User: The target is a lipocalin-like domain-containing protein from Roseivirga.

Target sequence: MFRFKKRTFLFLLTVVSCFFLTSCRYEEPPITHITNPDFFTTWVFSEENAVCNQGSAYIGNSQGQSIELKTLSNFTYEYTINGELVQSGSFIALSEKITFTPPIFSNSIDINSTYVLTGPNLVITTTELLNSGSAETCTVKRAYNRKR

Starting minibinder: QTFREDYRETEELIRRNPDAEEVERAFRRLMRRWRNSRLSAKERFKYYQLMRKLAILLASRKGSPYEFYFFDQ

Computed backbone of the complex, before any changes:
Amino acid sequence: MFRFKKRTFLFLLTVVSCFFLTSCRYEEPPITHITNPDFFTTWVFSEENAVCNQGSAYIGNSQGQSIELKTLSNFTYEYTINGELVQSGSFIALSEKITFTPPIFSNSIDINSTYVLTGPNLVITTTELLNSGSAETCTVKRAYNRKR
Amino acid sequence: QTFREDYRETEELIRRNPDAEEVERAFRRLMRRWRNSRLSAKERFKYYQLMRKLAILLASRKGSPYEFYFFDQ
């Protein structure tokens, strides 16, 4: 009886430790200083378009909502809704790839997000799994405008 | 009740490969909770993300475009 309790306790500790050890984060590229300096500003959400194999969804920003992504030159971000902070963290941006930690757009099976700057416009593109049990994916484009 | 419960129920629904009617009912239920003026900005953002998943799924099941807008309460 005493031996069973010790074995059960050690097994549970081992399983928990393995979970922590096997909770490997995907490898992030090193922070780089080649990020386009125009990226470091405040971006106002305009719309989201998701295009899937069999359908599409448009999510607009209605009147009276201000959804903002602020990117700072120290590689931190703040996400706000109507002036209230809802999430903050760090990011890594290369010439074409961007990753937020913690994720803003979360839940994709592919965390490779890309971004394109065109004048005052920012588009962040992600791939999302529509249903975990199927191969259905969507390409999601989120459009932002430079604030001001 | 809580966002964690709504998230779990919604993910379980999605896993059952729901039809358009089931998705639409879930979306309308979440919309009523999202309109609750007592939600914090963080809670509204979490519900927005959950509702956008359902909107995308609904469009896929109907084979047609779907539009959703953030509304000020």

Model: All structures and outcomes here come from computed models of the complex, with nothing measured.

User: What do R52L and A55V do to the binder in the first round?

Model: R52, on helix 3, forms salt bridges with target E48 and E128, near the like-charged R142; A55 grazes target A57. Predicted affinity is far lower, and no reliable binding pose emerges. Leucine cannot pair with the glutamates, a plausible cause, though valine may contribute. The starting design remains the template.

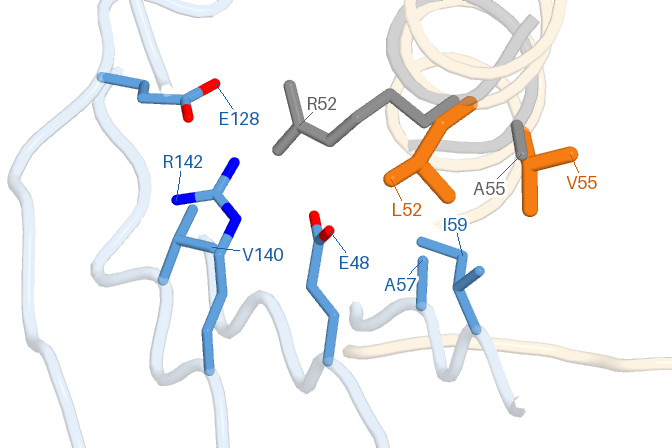
R52L and A55V laid onto the earlier pose near target E48, I59 and E128, with old side chains gray, new ones orange and target residues blue. Here and below, any dashes link polar atoms that lie close in one sampled model; the description keeps to bonds found in a majority of the models.

User: What about F45L with R52N?

Model: Binder F45, also on helix 3, rests against target Y79, I81 and V86, while R52 holds the glutamates. The pair comes out far behind in the prediction, without a dependable pose. Leucine offers less hydrophobic surface and asparagine is short and uncharged, so either could be responsible.

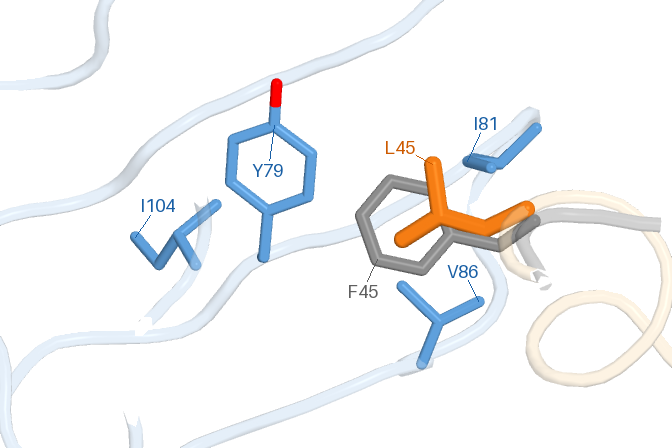
F45L laid onto the earlier pose beside target Y79, I81 and V86.

User: And R52F with D72K?

Model: R52 has its salt bridges, and D72, in the tail, only brushes target S62 and Q63. The modelled interface deteriorates sharply, leaving the binder's placement uncertain. Losing arginine is common to all these rounds, which suggests its charge and reach matter.

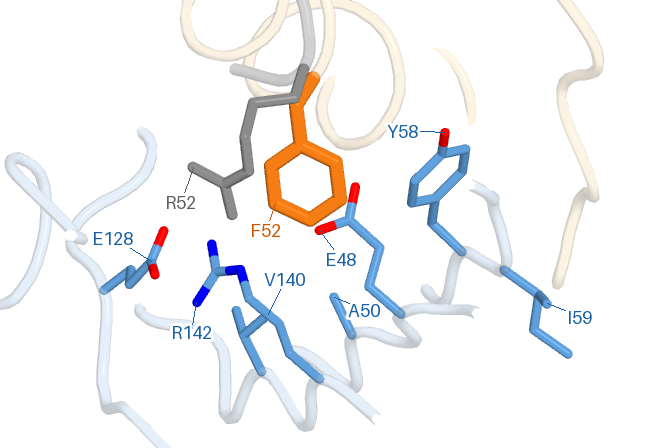
R52F near target E48, E128 and R142.

User: How does Y66I fare alone?

Model: Y66, in the binder's strand, makes backbone hydrogen bonds with target S56 and Y58. Predicted affinity is higher, so this becomes the template. Isoleucine keeps those bonds, while binder Y48 loses its hydrogen bond to target E48. The contacts don't explain the gain; perhaps a beta-branched side chain steadies the strand.

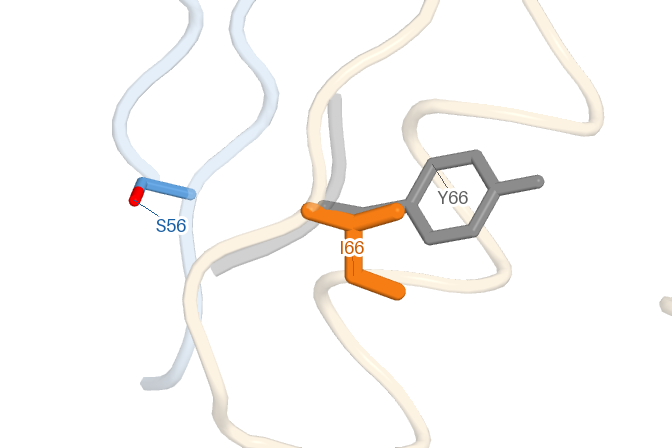
Y66I beside target S56.

User: What happens with S60A and F71P?

Model: In the template, S60 on helix 3 touches target C52. F71 lies against target Q65, I67 and I81, its backbone hydrogen-bonding to Q65. The prediction is about level, and the template stays. Alanine meets target L130, proline just skims S62, and binder F70 gains backbone pairing with target G60, so gains may offset losses.

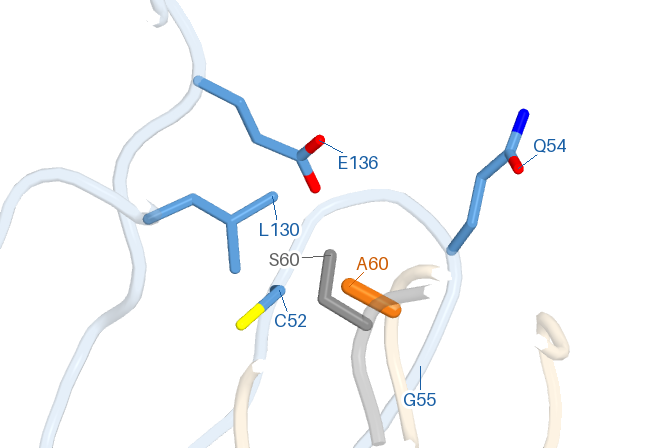
S60A among target C52, Q54 and L130.

User: Suppose R52H is combined with I66W?

Model: Besides its salt bridges, R52 now touches target I59 and hydrogen-bonds to the F105 backbone; I66 pairs with the target strand. This variant falls far behind in the prediction, and the pose shifts. Histidine hydrogen-bonds to target E48 but forms no salt bridge. Tryptophan leans on target S56 and A57, and binder positions 66 and 68 lose their backbone pairing. Both disruptions probably count.

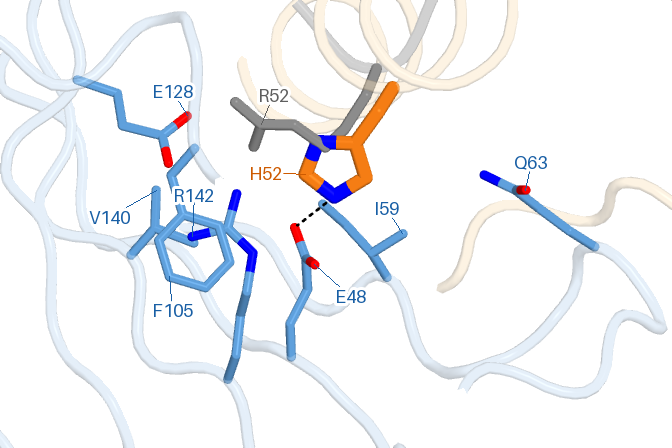
R52H near target E48, I59 and E128.

User: What do F45Y and F68D change?

Model: Binder F45 covers target Y79, I81, V86 and Q87. F68, in the strand, touches target A57 and pairs with the Y58 and G60 backbone. Predicted affinity is lower. In a shifted pose, tyrosine keeps most of the packing and hydrogen-bonds to the target I104 backbone, while aspartate loses the pairing. Aspartate's poor fit to strands makes it the likelier culprit.

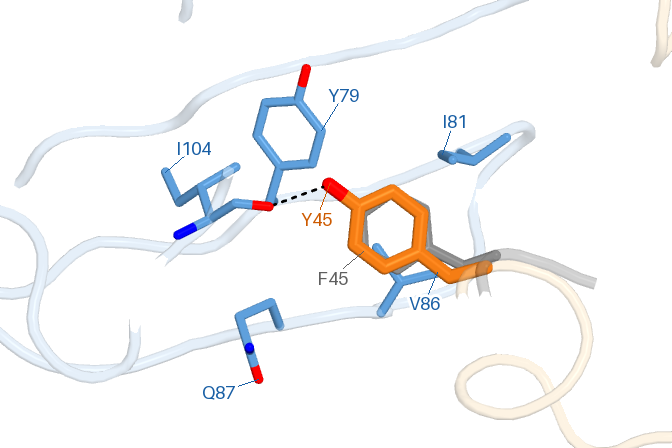
F45Y among target Y79, I81, V86 and I104.

User: How about A41D with F68G?

Model: A41, on helix 3, sits against target E84, and F68 holds the strand pairing. The modelled interface deteriorates greatly. Aspartate brings negative charge next to E84, and glycine keeps only a faint contact with target Y58. Repulsion and a floppier strand could both contribute.

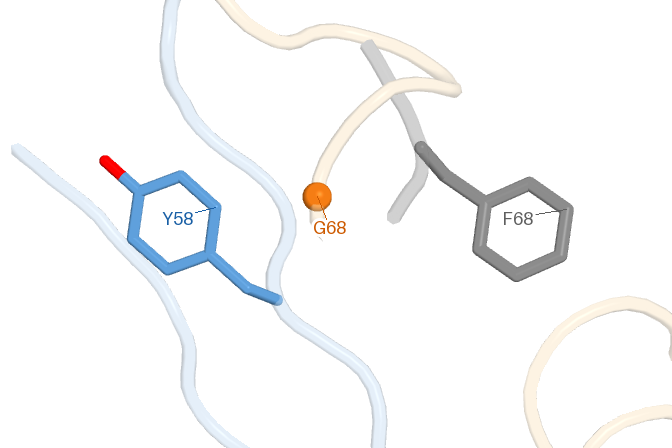
F68G near target Y58, with the old binder laid onto the new pose.

User: What comes of I14Y and D72R?

Model: I14, on helix 1, touches target N131 and hydrogen-bonds to it through the backbone; D72 hydrogen-bonds to target S62. Predicted affinity is essentially unchanged, so neither is kept. Tyrosine preserves the N131 contacts, and arginine settles against target Q63. These peripheral positions seem tolerant.

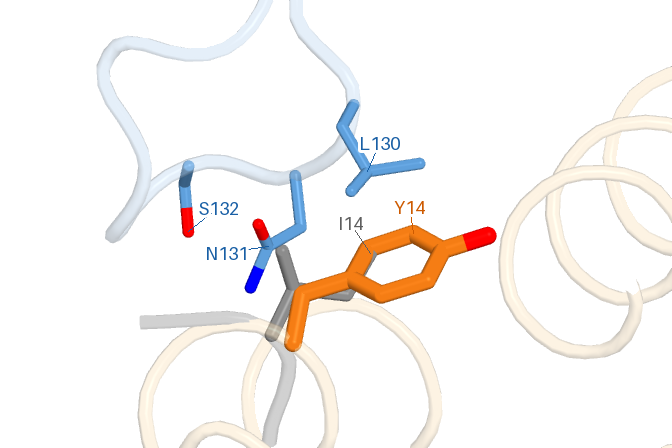
I14Y beside target L130, N131 and S132.

User: And I56F with G63N?

Model: I56, on helix 3, nestles against target A50, L130 and C138, while loop residue G63 grazes target Q54 and G55. The pair ties with the template in the prediction. Phenylalanine also reaches target A57, I59 and V140, and asparagine adds nothing new. There is apparently room for a ring, without a clear benefit.

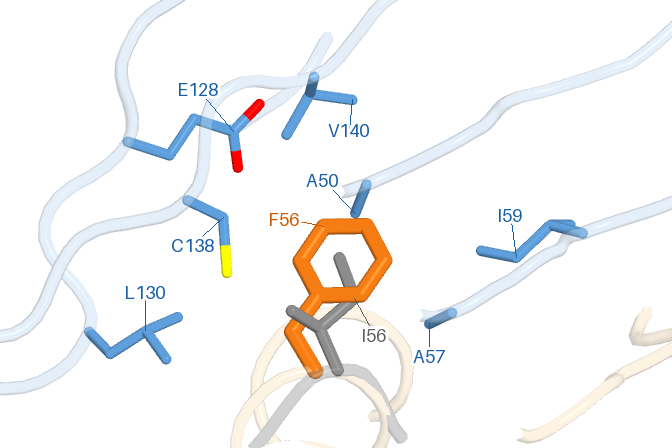
I56F among target A50, I59, L130, C138 and V140.

User: Does Q73R make a difference?

Model: Q73, the binder's terminal residue, scarcely meets target Q63. The modelled interface holds steady, as does the template. Arginine only brushes target G64, so this position probably contributes little.

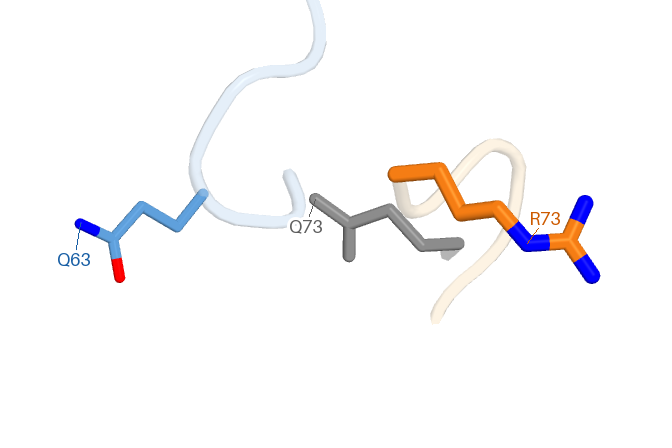
Q73R near target Q63.

User: What about R61G together with Y69F?

Model: R61, on helix 3, forms a salt bridge with target E136, and Y69, just past the strand, lies over target Y58 and G60. Predicted affinity is much lower, with no trustworthy pose. Glycine removes the charge and may loosen the helix, whereas phenylalanine only drops a hydroxyl. R61G looks more suspect, but is not isolated.

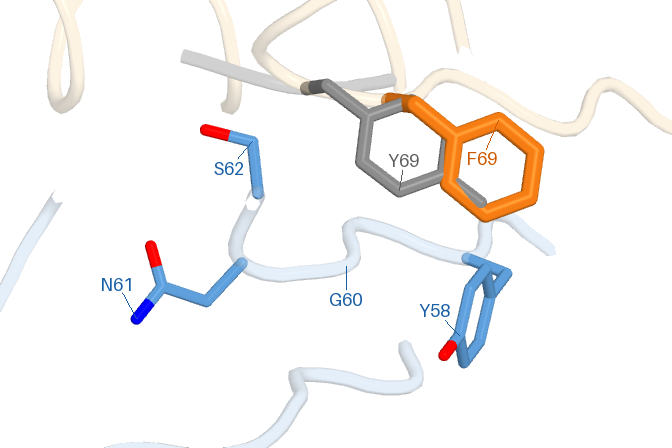
Y69F near target Y58 and G60.

User: And Y69W by itself?

Model: Y69 has that seat on target Y58 and G60. The substitution comes out behind in the prediction. Tryptophan moves to target Q63 and Q65, and neighboring binder F70 loses contact with target I59 and its hydrogen bond to S62. The larger ring may not fit the original site.

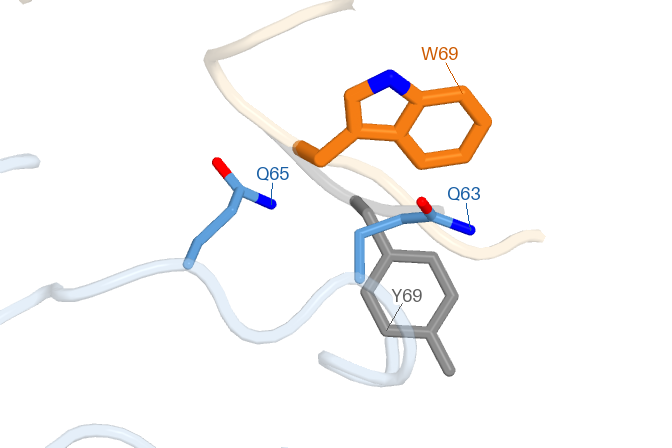
Y69W near target Q63 and Q65, with the old binder laid onto the new pose.

User: What does F45I do?

Model: The binder's phenylalanine spans target Y79, I81, V86 and Q87. With isoleucine, the modelled interface deteriorates. It reaches only Y79 and V86, and binder Q49 loses its hydrogen bond to the target I104 backbone. The patch seems to need an aromatic ring's breadth.

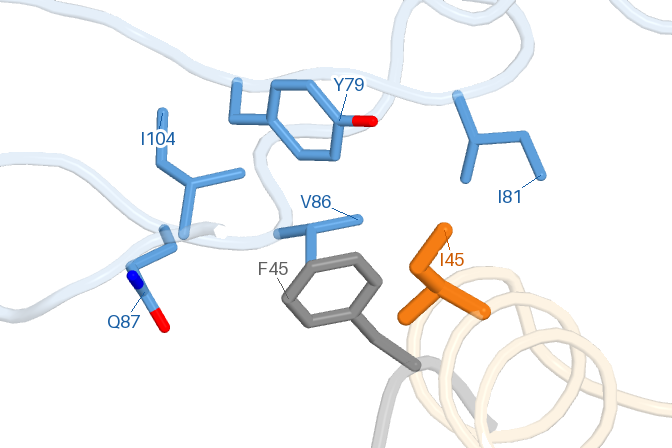
F45I facing target Y79, I81, V86 and Q87.

User: How do Y7H and A41L compare?

Model: Y7, on helix 1, hardly reaches target S108, and A41 touches target E84. Predicted affinity stays about the same, so the template stands. Histidine meets target N107, and leucine extends to I81 and V86. Position 41 seems to accept uncharged bulk, though the added contact brings no evident gain.

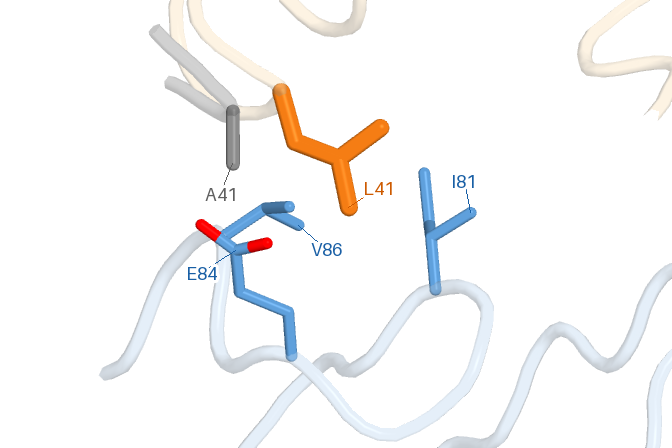
A41L beside target I81, E84 and V86.

User: What about K53R with A55V?

Model: Both are on helix 3, where K53 rests on target L130 and A55 grazes target A57. The pair comes out ahead in the prediction and enters the template. Arginine lies against target N107, valine meets I59, and binder N17 gains a hydrogen bond to target N131. Valine may fill a hydrophobic gap, but the credit can't be divided. Its presence here further implicates R52L in the first round.

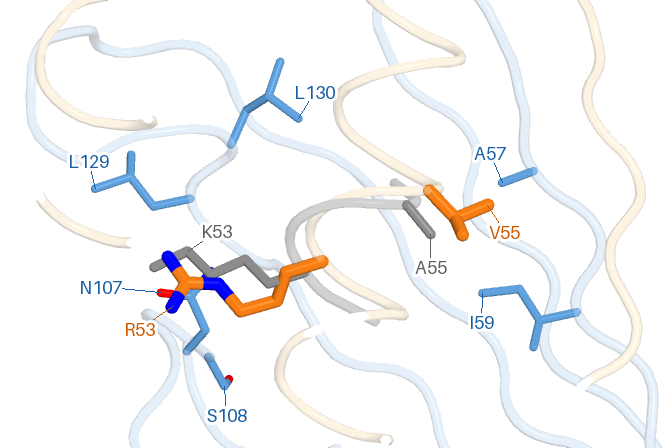
K53R and A55V near target I59, N107 and L130.

User: What follows from F68K and Q73N?

Model: F68 pairs with the backbone of target Y58 and G60, and Q73 skims target Q63. Predicted affinity is lower, and the pose moves. Lysine gives up the pairing and touches target Q63; asparagine finds no lasting contact. As with aspartate and glycine, the strand comes loose, suggesting that phenylalanine helps seat it.

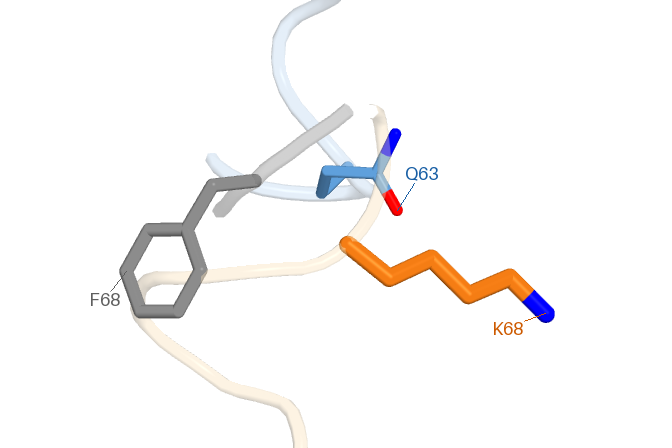
F68K near target Q63, with the old binder laid onto the new pose.

User: And P65Y with D72F?

Model: P65, in the strand, only brushes target S56, while D72 hydrogen-bonds to target S62. The modelled interface improves, and both are carried forward. Tyrosine lies against target S56 and Y58, and binder S64 gains backbone pairing with that serine. F72 hydrogen-bonds through its backbone to target Q65 and takes over target I81 from binder F71. Replacing proline may let the pairing extend while the new rings bury hydrophobic surface, though neither substitution is isolated.

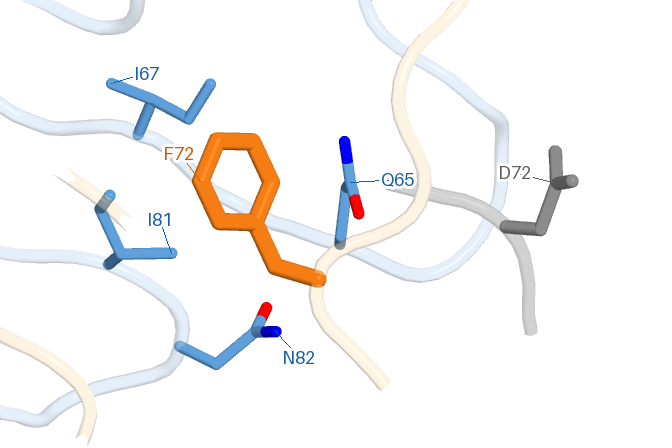
D72F near target Q65, I67 and I81, with the old binder laid onto the new pose.

User: What do I14R and I66T do?

Model: I14 touches target N131, and I66 pairs with target S56 and Y58. The prediction hardly moves, and neither is adopted. Arginine hydrogen-bonds to the target L130 backbone, and threonine keeps the pairing. Threonine is also beta-branched, consistent with shape mattering more than hydrophobicity at position 66.

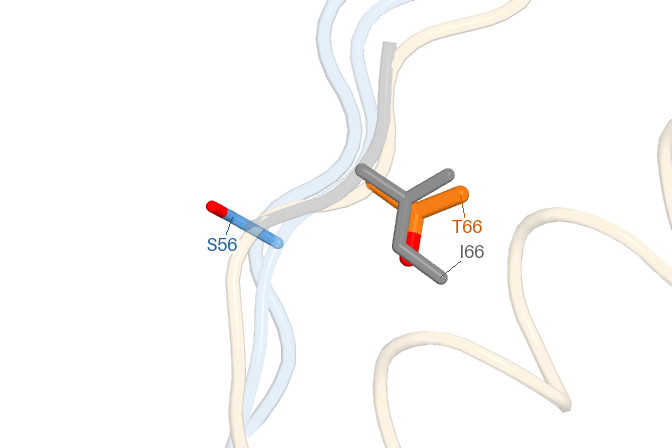
I66T beside target S56.

User: Which design is best overall, and what does this target want?

Model: The best carries K53R, A55V, P65Y, Y66I and D72F. It has a confidently modelled interface and far higher predicted affinity than the start.

Final sequence: QTFREDYRETEELIRRNPDAEEVERAFRRLMRRWRNSRLSAKERFKYYQLMRRLVILLASRKGSYIEFYFFFQ

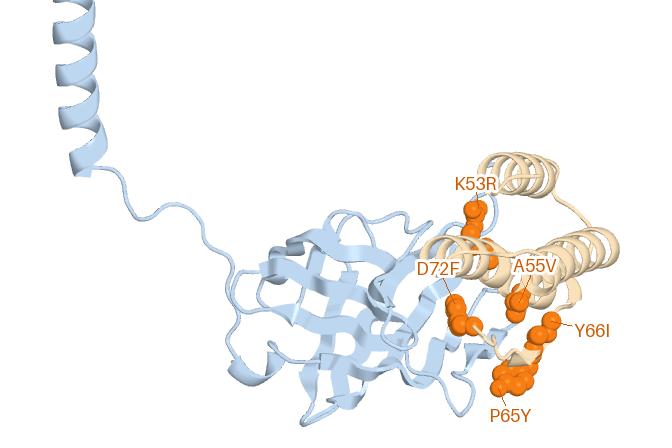
The final complex, with the target pale blue, the binder pale orange and side chains that differ from the start as orange spheres.

The predictions favor a helix and a strand working together. On the binder's helix 3, they favor an aromatic ring at 45 over target Y79, I81 and V86, arginine at 52 for target E48 and E128, and probably arginine at 61 for target E136. Hydrophobic side chains suit 55 and 56, against target I59, A50 and C138, with V55 favored alongside R53.

Along the strand, they favor backbone pairing with target S56, Y58 and G60, supported by a beta-branched residue at binder position 66, phenylalanine at 68 and tyrosine at 69. Aromatics at 65 and 72 help as a pair, while 14 and 73 appear permissive.

The predictions disfavor isoleucine at 45 and tryptophan at 69. On the evidence of paired substitutions only, they also argue against replacing R52, R61 or F68, putting tryptophan at 66, or placing an acidic residue beside target E84.